Interface mutations in a minibinder against a DUF1905 protein

Target, a DUF1905 domain-containing protein from Caulobacteraceae: MRYDFEAEIWRSSGASGWFFATLPIEVAEGLRALHGPRAGFGSLRVRAHLAGVNWDTSVFPDARSGSFLLPLKAQVRERTGVTAGDRAAIRIDLAI

Starting design, a 90-residue minibinder: DKDLEAELFKRLKKYFSEDDAKFYNNLGRMLYMNLGRKITKKDVRDYANEMAKGQGGGKKEREEFLEKMLLVAELANEAVEEVKKRKGLR

This is the structural model for those sequences.
Amino acid sequence: MRYDFEAEIWRSSGASGWFFATLPIEVAEGLRALHGPRAGFGSLRVRAHLAGVNWDTSVFPDARSGSFLLPLKAQVRERTGVTAGDRAAIRIDLAI
Amino acid sequence: DKDLEAELFKRLKKYFSEDDAKFYNNLGRMLYMNLGRKITKKDVRDYANEMAKGQGGGKKEREEFLEKMLLVAELANEAVEEVKKRKGLR
């Protein structure tokens, strides 16, 4: 299942200034419906795409938004040039 | 639930700034709620490692995050017990 969306990239203060995109709630609802209950801390393995770069990662539940956080590792940010405050077109694929 | 959020936040503020306490409150509560049980050191190591991999950080960054999450998990476990005690649960 594939989801295409736009999200703002932001930088947290608490995790060594880590970078995230918060998935729109509609996407999060789709992921929960398709995924179903999971053991563990609730992360979901995804393949992400941004600006021509693909990578495998996990999305993590976020109580504040009711959605998931997509971490944006340094290598992706360096290759694409994205930074906090940018709005990006993102695709994720959930392997079932 | 809001009782756990308030209790954990109170504990986190002793160690973190208000903004960091909000961030770690979110992480600690979601970790507990998804596990449905007391958070172990292994749970924290697995969670912190996966999150840090998602950021591409080096060994130092991973260790720093792990240290913070070990404290966060300890405080979350304590907050859960305090909330249960006040509500007369188990």

The site on the target centred on the nonpolar side chains of W18, F20, F41, F60 and P71. The S12–S16 loop and the P61–R64 stretch added backbone and side-chain groups able to form hydrogen bonds. In the starting design, binder helix 2 met both of these segments and target F41, helix 3 lay against the aromatic residues, and helix 4 touched target W18.

All structures and binding changes described here were computed, and none was measured experimentally. Each variant was built on and compared with the reference, meaning the best design up to that point, initially the starting design. All mutations were in the binder.

1. Q55→F replaced a helix 3 glutamine that lay against target W18 and P71 and hydrogen-bonded to the backbone of target F19 and, through its own backbone, A74. With this mutation, predicted binding weakened. The variant could not be placed reliably on the target, so no contacts were available to explain the loss. The starting design remained the reference.

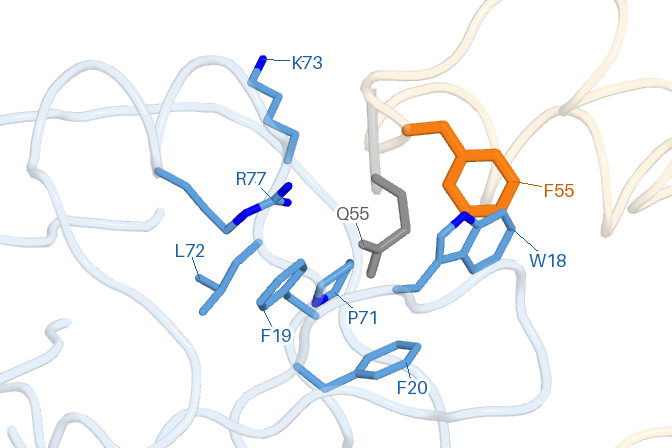
Q55→F laid onto the earlier design's pose, with the old side chain gray, the new one orange and target residues including W18, F19 and P71 blue. These views use one predicted model apiece and draw its polar contacts as dashes; only those that persist from model to model count as bonds in the text.

2. D20→L changed a helix 2 aspartate that only grazed target S13 and G14. With leucine present, the binder's modelled hold stayed about the same. L20 rested on target G14 and binder D19 met target S13, while binder F23 lost target G14 and binder Q55 lost its bond to target A74. These gains and losses may have cancelled, and the mutation was not kept.

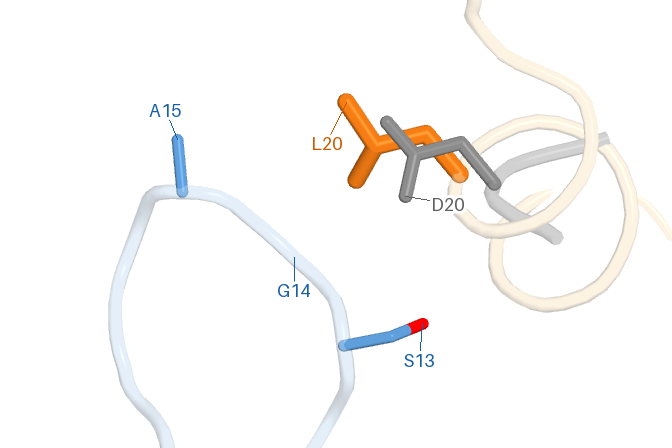
D20→L beside target S13, G14 and A15.

3. G54→A added a methyl group to a helix 3 glycine whose backbone hydrogen-bonded to that of target K73. After this mutation, predicted affinity was much higher. A54 packed against target F60 and P71, and binder F23 shifted from target G14 to W18. The bonds to the backbone of target K73, F19 and A74 disappeared. Burial of the methyl, together with alanine's greater helix preference, probably outweighed those losses. This variant became the reference.

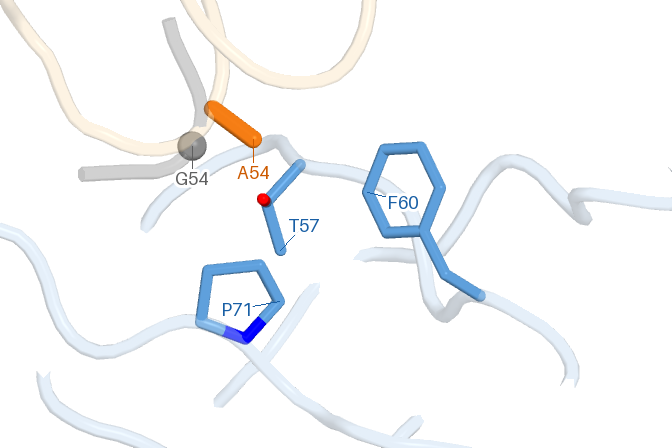
G54→A with target T57, F60 and P71.

4. M30→S/E50→A shortened two side chains. M30 in helix 2 had touched target P61 and D62, while E50 in helix 3 had contacted target F41 and F60 and hydrogen-bonded to S43 and S58. Judged against the reference, the pair conferred greatly improved predicted binding. S30 bonded to the backbone of target P61 and A63, A50 retained the contacts with both phenylalanines, and binder D20 gained bonds to target S13 and G14. Serine may have suited the exposed backbone, and alanine may have avoided burying a charge beside aromatic rings, but their contributions were not separated. Both were carried forward.

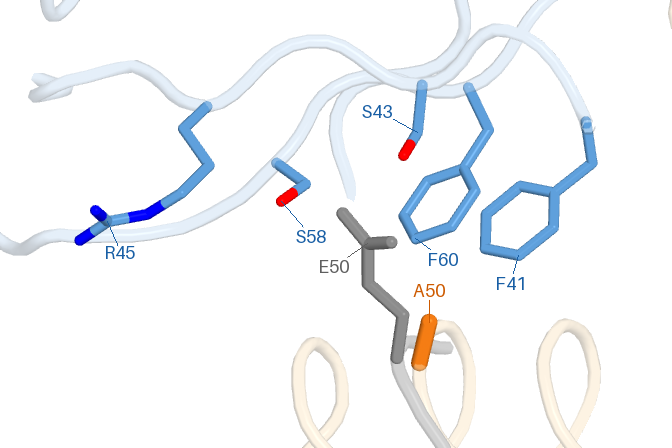
E50→A with target F41, S43, S58 and F60.

5. N34→S/G57→A altered a helix 2 asparagine lying against target F41 and P61 and a loop glycine with no consistent target contact. Computed affinity following these mutations turned out higher. S34 stayed against target F41 and also bonded to its backbone, A57 brushed target W18, and binder E61 gained a bond to target S16. The new hydrogen bonds or a stiffer loop could have been responsible. Both mutations entered the reference.

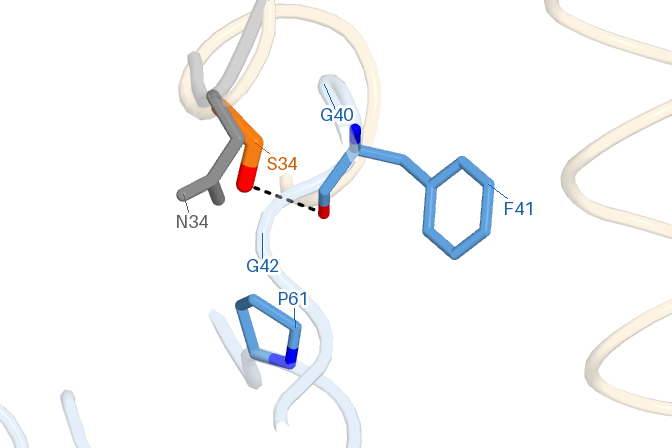
N34→S with target G40, F41, G42 and P61.

6. F65→V removed a helix 4 ring that contacted target A15 and W18. As modelled, the mutation appeared to impair binding. V65 still reached target W18 but no longer A15. Valine probably covered too little of this surface, and its branched side chain is also less suited to a helix. F65 was retained.

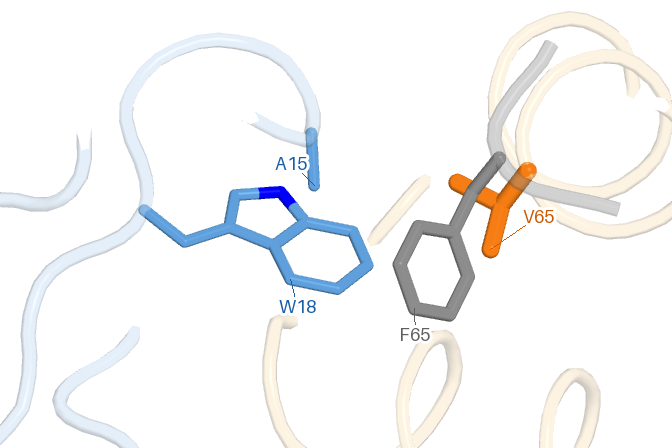
F65→V beside target A15 and W18.

7. A52→W/Q55→Y put two aromatic residues into helix 3. A52 had only skimmed target W18, while Q55 had contacted target W18 and P71 and bonded to the F19 backbone. With this pair, predicted binding weakened. W52 lay against target W18, and Y55 kept the glutamine's partners while adding target L72, K73 and a hydrogen bond to R77. However, binder D20 traded its bonds to target S13 and G14 for one to A15. The bulk may have shifted helix 2 along the target loop. Neither mutation was kept.

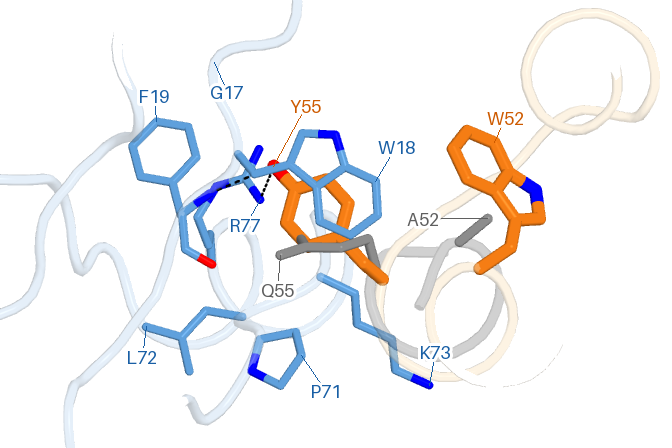
A52→W/Q55→Y with target W18, F19, P71, L72, K73 and R77.

8. Q55→R/A57→V changed the same glutamine and the loop alanine that brushed target W18. With both present, the binder's predicted hold loosened. R55 kept target W18 but lost P71 and the F19 bond, V57 made no lasting contact, and binder D19 and D20 lost bonds to the target loop at S13 and G14. A positive charge near target K73 may have been unfavourable, although the valine could also have contributed. The reference stood.

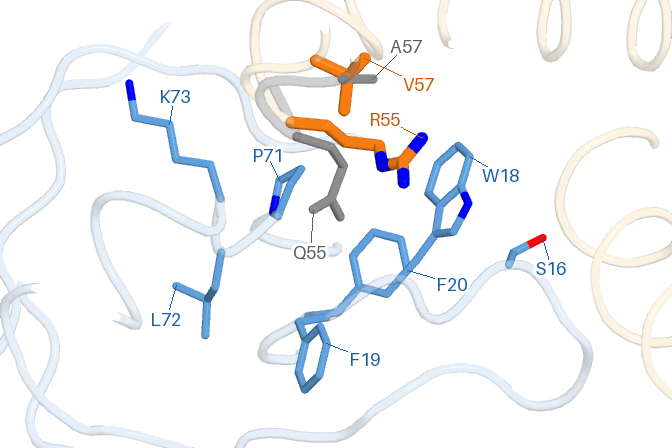
Q55→R/A57→V with target S16, W18, F19, P71 and K73.

9. D20→E/G88→K lengthened the aspartate bonded to target S13 and G14 and replaced a helix 4 glycine that had no regular target partner. After these mutations, computed affinity was about the same. E20 only grazed the loop, binder D19 lost its backbone bond to target S13, and K88 stayed out of the interface. These loop bonds therefore seemed to contribute little. Neither mutation was adopted.

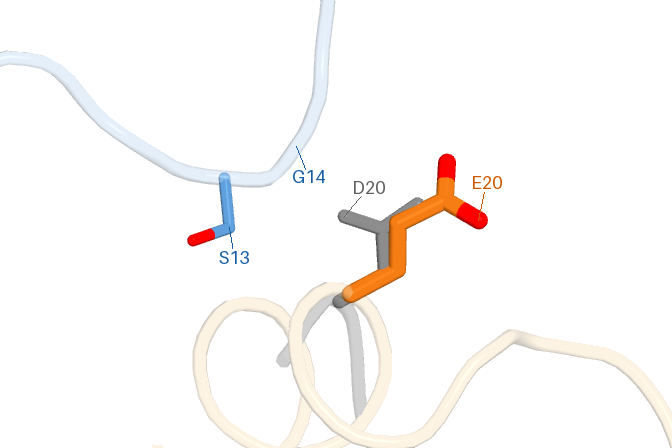
D20→E beside target S13 and G14.

10. D20→T/Q55→F changed the same aspartate and the glutamine that met target W18, F19 and P71. Judged against the reference, the pair conferred essentially no change in predicted binding. T20 bonded to the target S13 backbone, F55 spread across target W18, F19, F20, P71 and L72, and binder Y47 lost target F60. Phenylalanine had been unfavourable in variant 1, so its effect apparently depended on the surrounding design, whether the mutations retained since then or T20. The reference was unchanged.

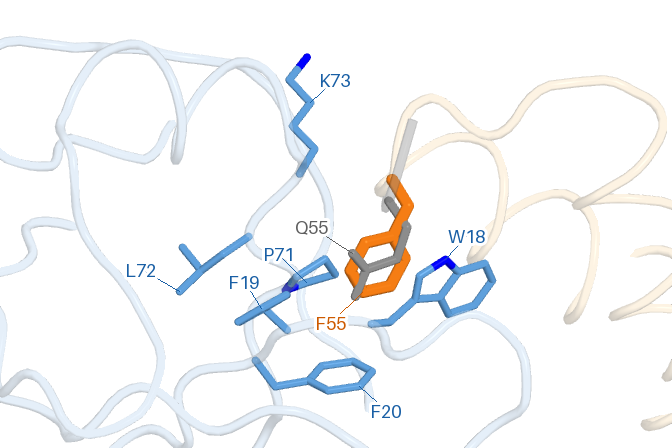
Q55→F with target W18, F19, F20, P71 and L72.

11. D20→E/Q55→M again replaced the residues bonded to target S13 and G14 and to target F19. Modelled affinity following these mutations turned out about unchanged. E20 made only glancing contact with the loop, M55 lay against target W18, F20 and P71, and binder Y47 again lost target F60. Methionine's flexible, nonpolar chain plausibly made up for the lost bond to F19. The pair was not carried forward.

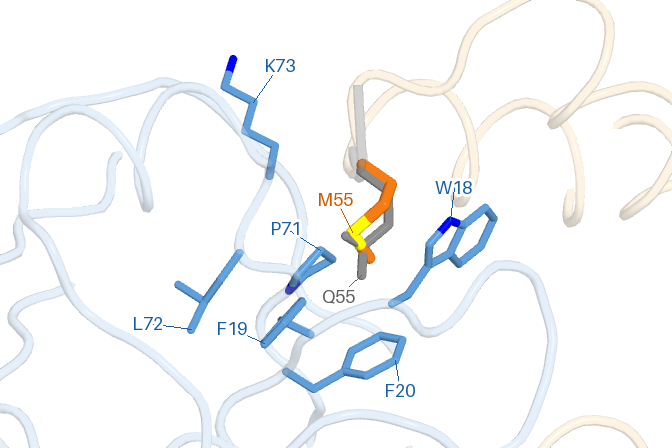
Q55→M with target W18, F19, F20 and P71.

12. Y47→W/A57→L enlarged a helix 3 tyrosine that touched target F41 and F60, along with the loop alanine near target W18. In the model, the pair appeared to leave binding unaffected. W47 kept target F41 but not F60, L57 settled against target W18, and binder D20 and F23 rearranged their target contacts. Added packing at W18 may have offset the loss at F60. The reference stayed as it was.

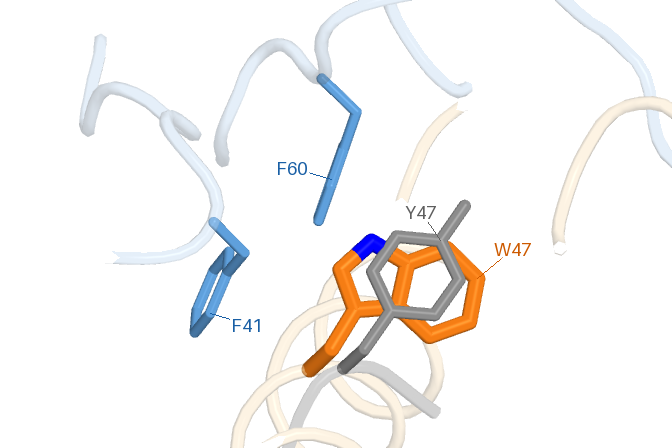
Y47→W beside target F41 and F60.

13. D19→Y/L35→P changed two helix 2 residues, an aspartate whose backbone bonded to target S13 and a leucine resting on target G40. With these mutations, computed binding weakened. Y19 lay against target S13, P35 had no persistent target contact, and binder F23 lost target F20. Proline lacks the amide hydrogen used in helical bonding and may have distorted helix 2, although its effect was not isolated. Both were dropped.

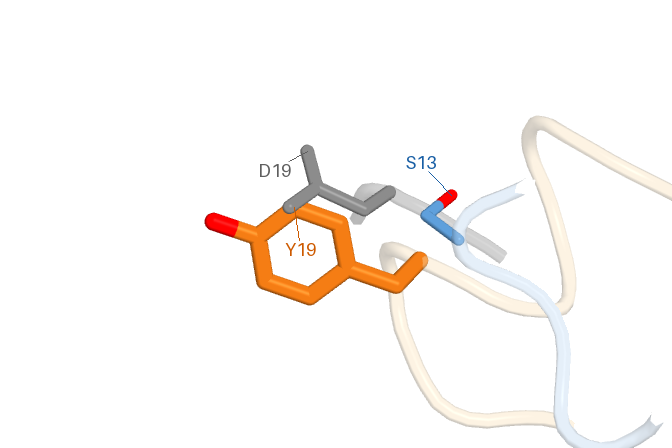
D19→Y beside target S13.

14. D46→A trimmed a helix 3 aspartate lying against target F41. With alanine present, the binder's predicted grip held steady. A46 still touched target F41, suggesting that this contact did not need the carboxylate. Binder Y47 lost target F60 at no evident cost. The reference kept D46.

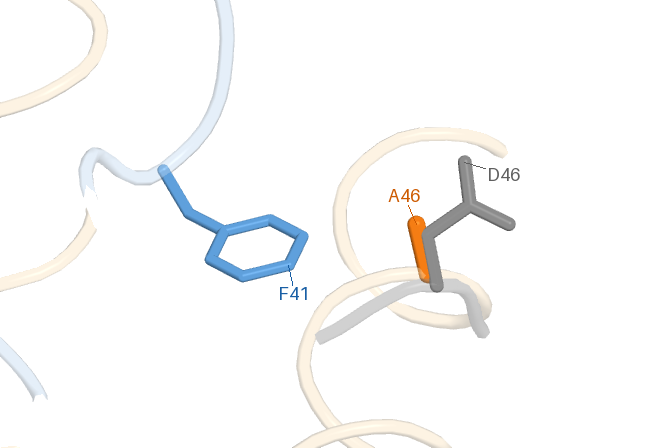
D46→A beside target F41.

15. D20→E/D46→E added a methylene to the aspartate bonded to target S13 and G14 and to the one touching target F41. After these mutations, expected affinity was about the same. Both glutamates only skimmed their partners, while binder A52 gained contact with target W18. Neither position seemed to require a precise fit, and the pair was not kept.

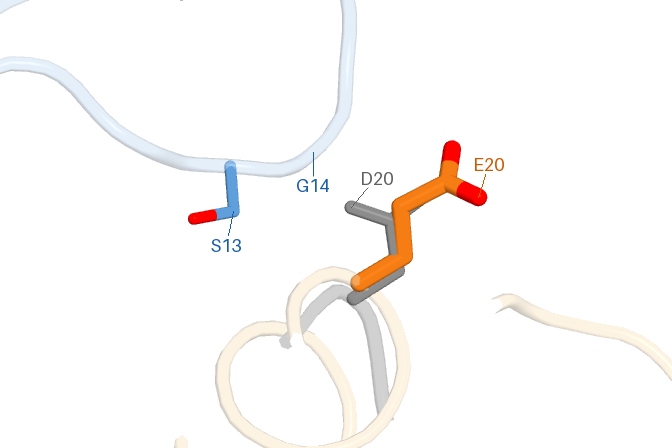
D20→E with the target loop residues S13 and G14.

16. R29→L/Y47→Q replaced a helix 2 arginine touching target A63 and the tyrosine spanning target F41 and F60. Judged against the reference, the pair conferred diminished predicted binding. L29 kept target A63, Q47 reached only target F41, and binder D20 and F23 lost contacts with target G14. Other variants had tolerated losing the F60 contact, so exchanging an aromatic ring for a polar amide seemed a likelier cause, though removal of the arginine could not be excluded. The reference stood.

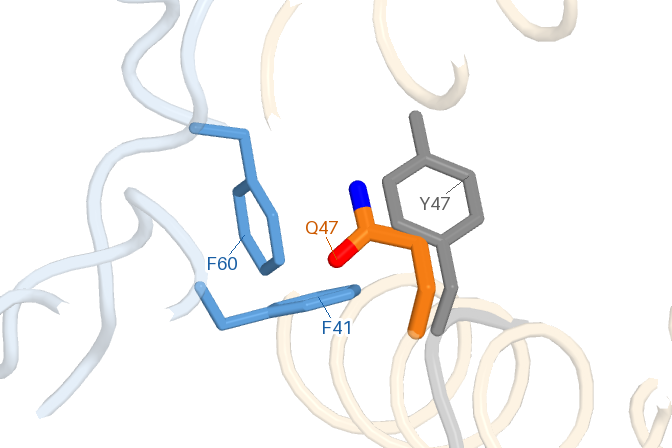
Y47→Q beside target F41 and F60.

17. D20→N removed the charge from the aspartate bonded to target S13 and G14. Predicted affinity following this mutation turned out essentially unchanged. N20 still bonded to target S13 and the G14 backbone, suggesting that a neutral group of similar shape served equally well. D20 was retained.

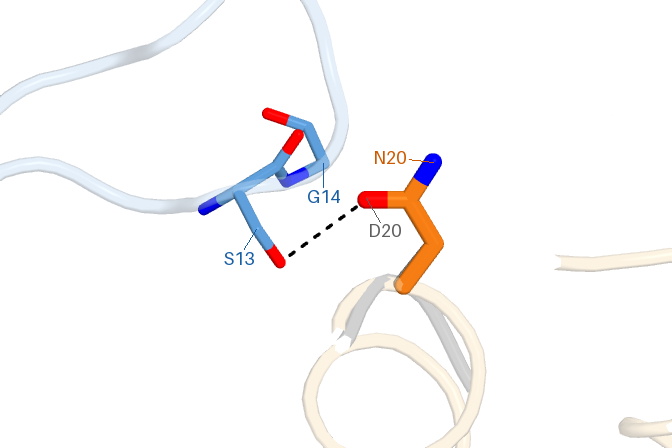
D20→N beside target S13 and G14.

18. S30→M/Y47→F restored methionine where serine had bonded to the target A63 backbone, and removed the hydroxyl from the tyrosine against target F41 and F60. As modelled, the pair appeared to impair binding. M30 touched target P61 but offered no replacement hydrogen bond, whereas F47 kept both aromatic partners. This pointed towards position 30, consistent with variant 4, without ruling out a role for the tyrosine hydroxyl. Neither mutation was kept.

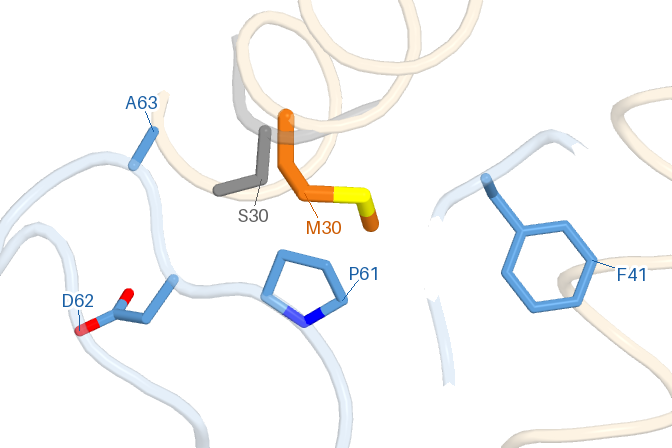
S30→M with target F41, P61, D62 and A63.

19. A50→Y enlarged the helix 3 alanine that sat against target F41 and F60. With this mutation, predicted binding weakened. Y50 contacted target A39 and F60 and bonded to S43 and S58, but it lost target F41, and binder Y47 lost target F60. The original E50 had bonded to the same serines, also in a poorer design. Reaching them probably mattered less than leaving room for the target's phenylalanines. A50 was retained.

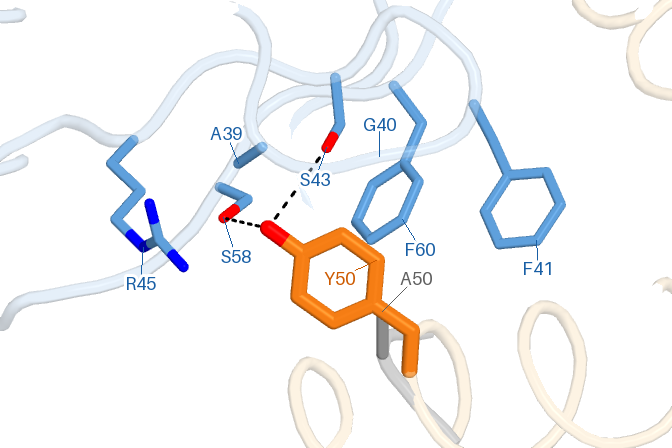
A50→Y with target A39, F41, S43, S58 and F60.

The best design overall was variant 5, which carried M30→S/N34→S/E50→A/G54→A/G57→A. It was predicted to bind far better than the starting design, and its interface was modelled with confidence.

Final sequence: DKDLEAELFKRLKKYFSEDDAKFYNNLGRSLYMSLGRKITKKDVRDYANAMAKAQGAGKKEREEFLEKMLLVAELANEAVEEVKKRKGLR

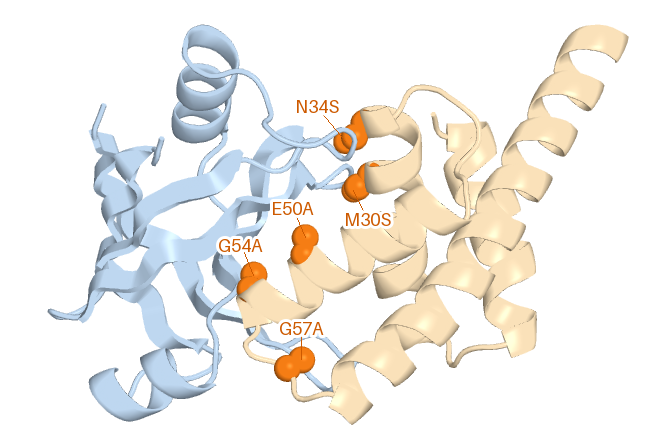
The final complex, with the target pale blue, the binder pale orange and the side chains that differ from the start shown as orange spheres.

Against this target, the predictions favoured small side chains at several central positions. On binder helix 3, these were A54 against target F60 and P71, the only large gain traced to a single mutation, and A50 against target F41 and F60. On helix 2, they were S30 and S34, which bonded to the backbone of target A63 and F41, although each was tested only alongside another mutation, as was loop residue A57.

Around these, the predictions favoured larger nonpolar surfaces, with binder F65 on target A15 and W18 and probably an aromatic residue at binder position 47 beside target F41. Binder F23, Y24, N26, L31, M51 and E61 also formed part of the interface but were never varied. Binder positions 20 and 46 tolerated substitution without benefit, and position 55 accepted methionine or phenylalanine in paired variants of the improved design.

The predictions argued against glycine at binder position 54, a bulky residue at 50 and valine at 65. On the less direct evidence of paired mutations, they also disfavoured methionine at 30, proline at 35, glutamine at 47, arginine at 55, and large aromatics at 52 and 55 together. Overall, they favoured a close fit to the target's aromatic surface over extra contacts gained through bulk.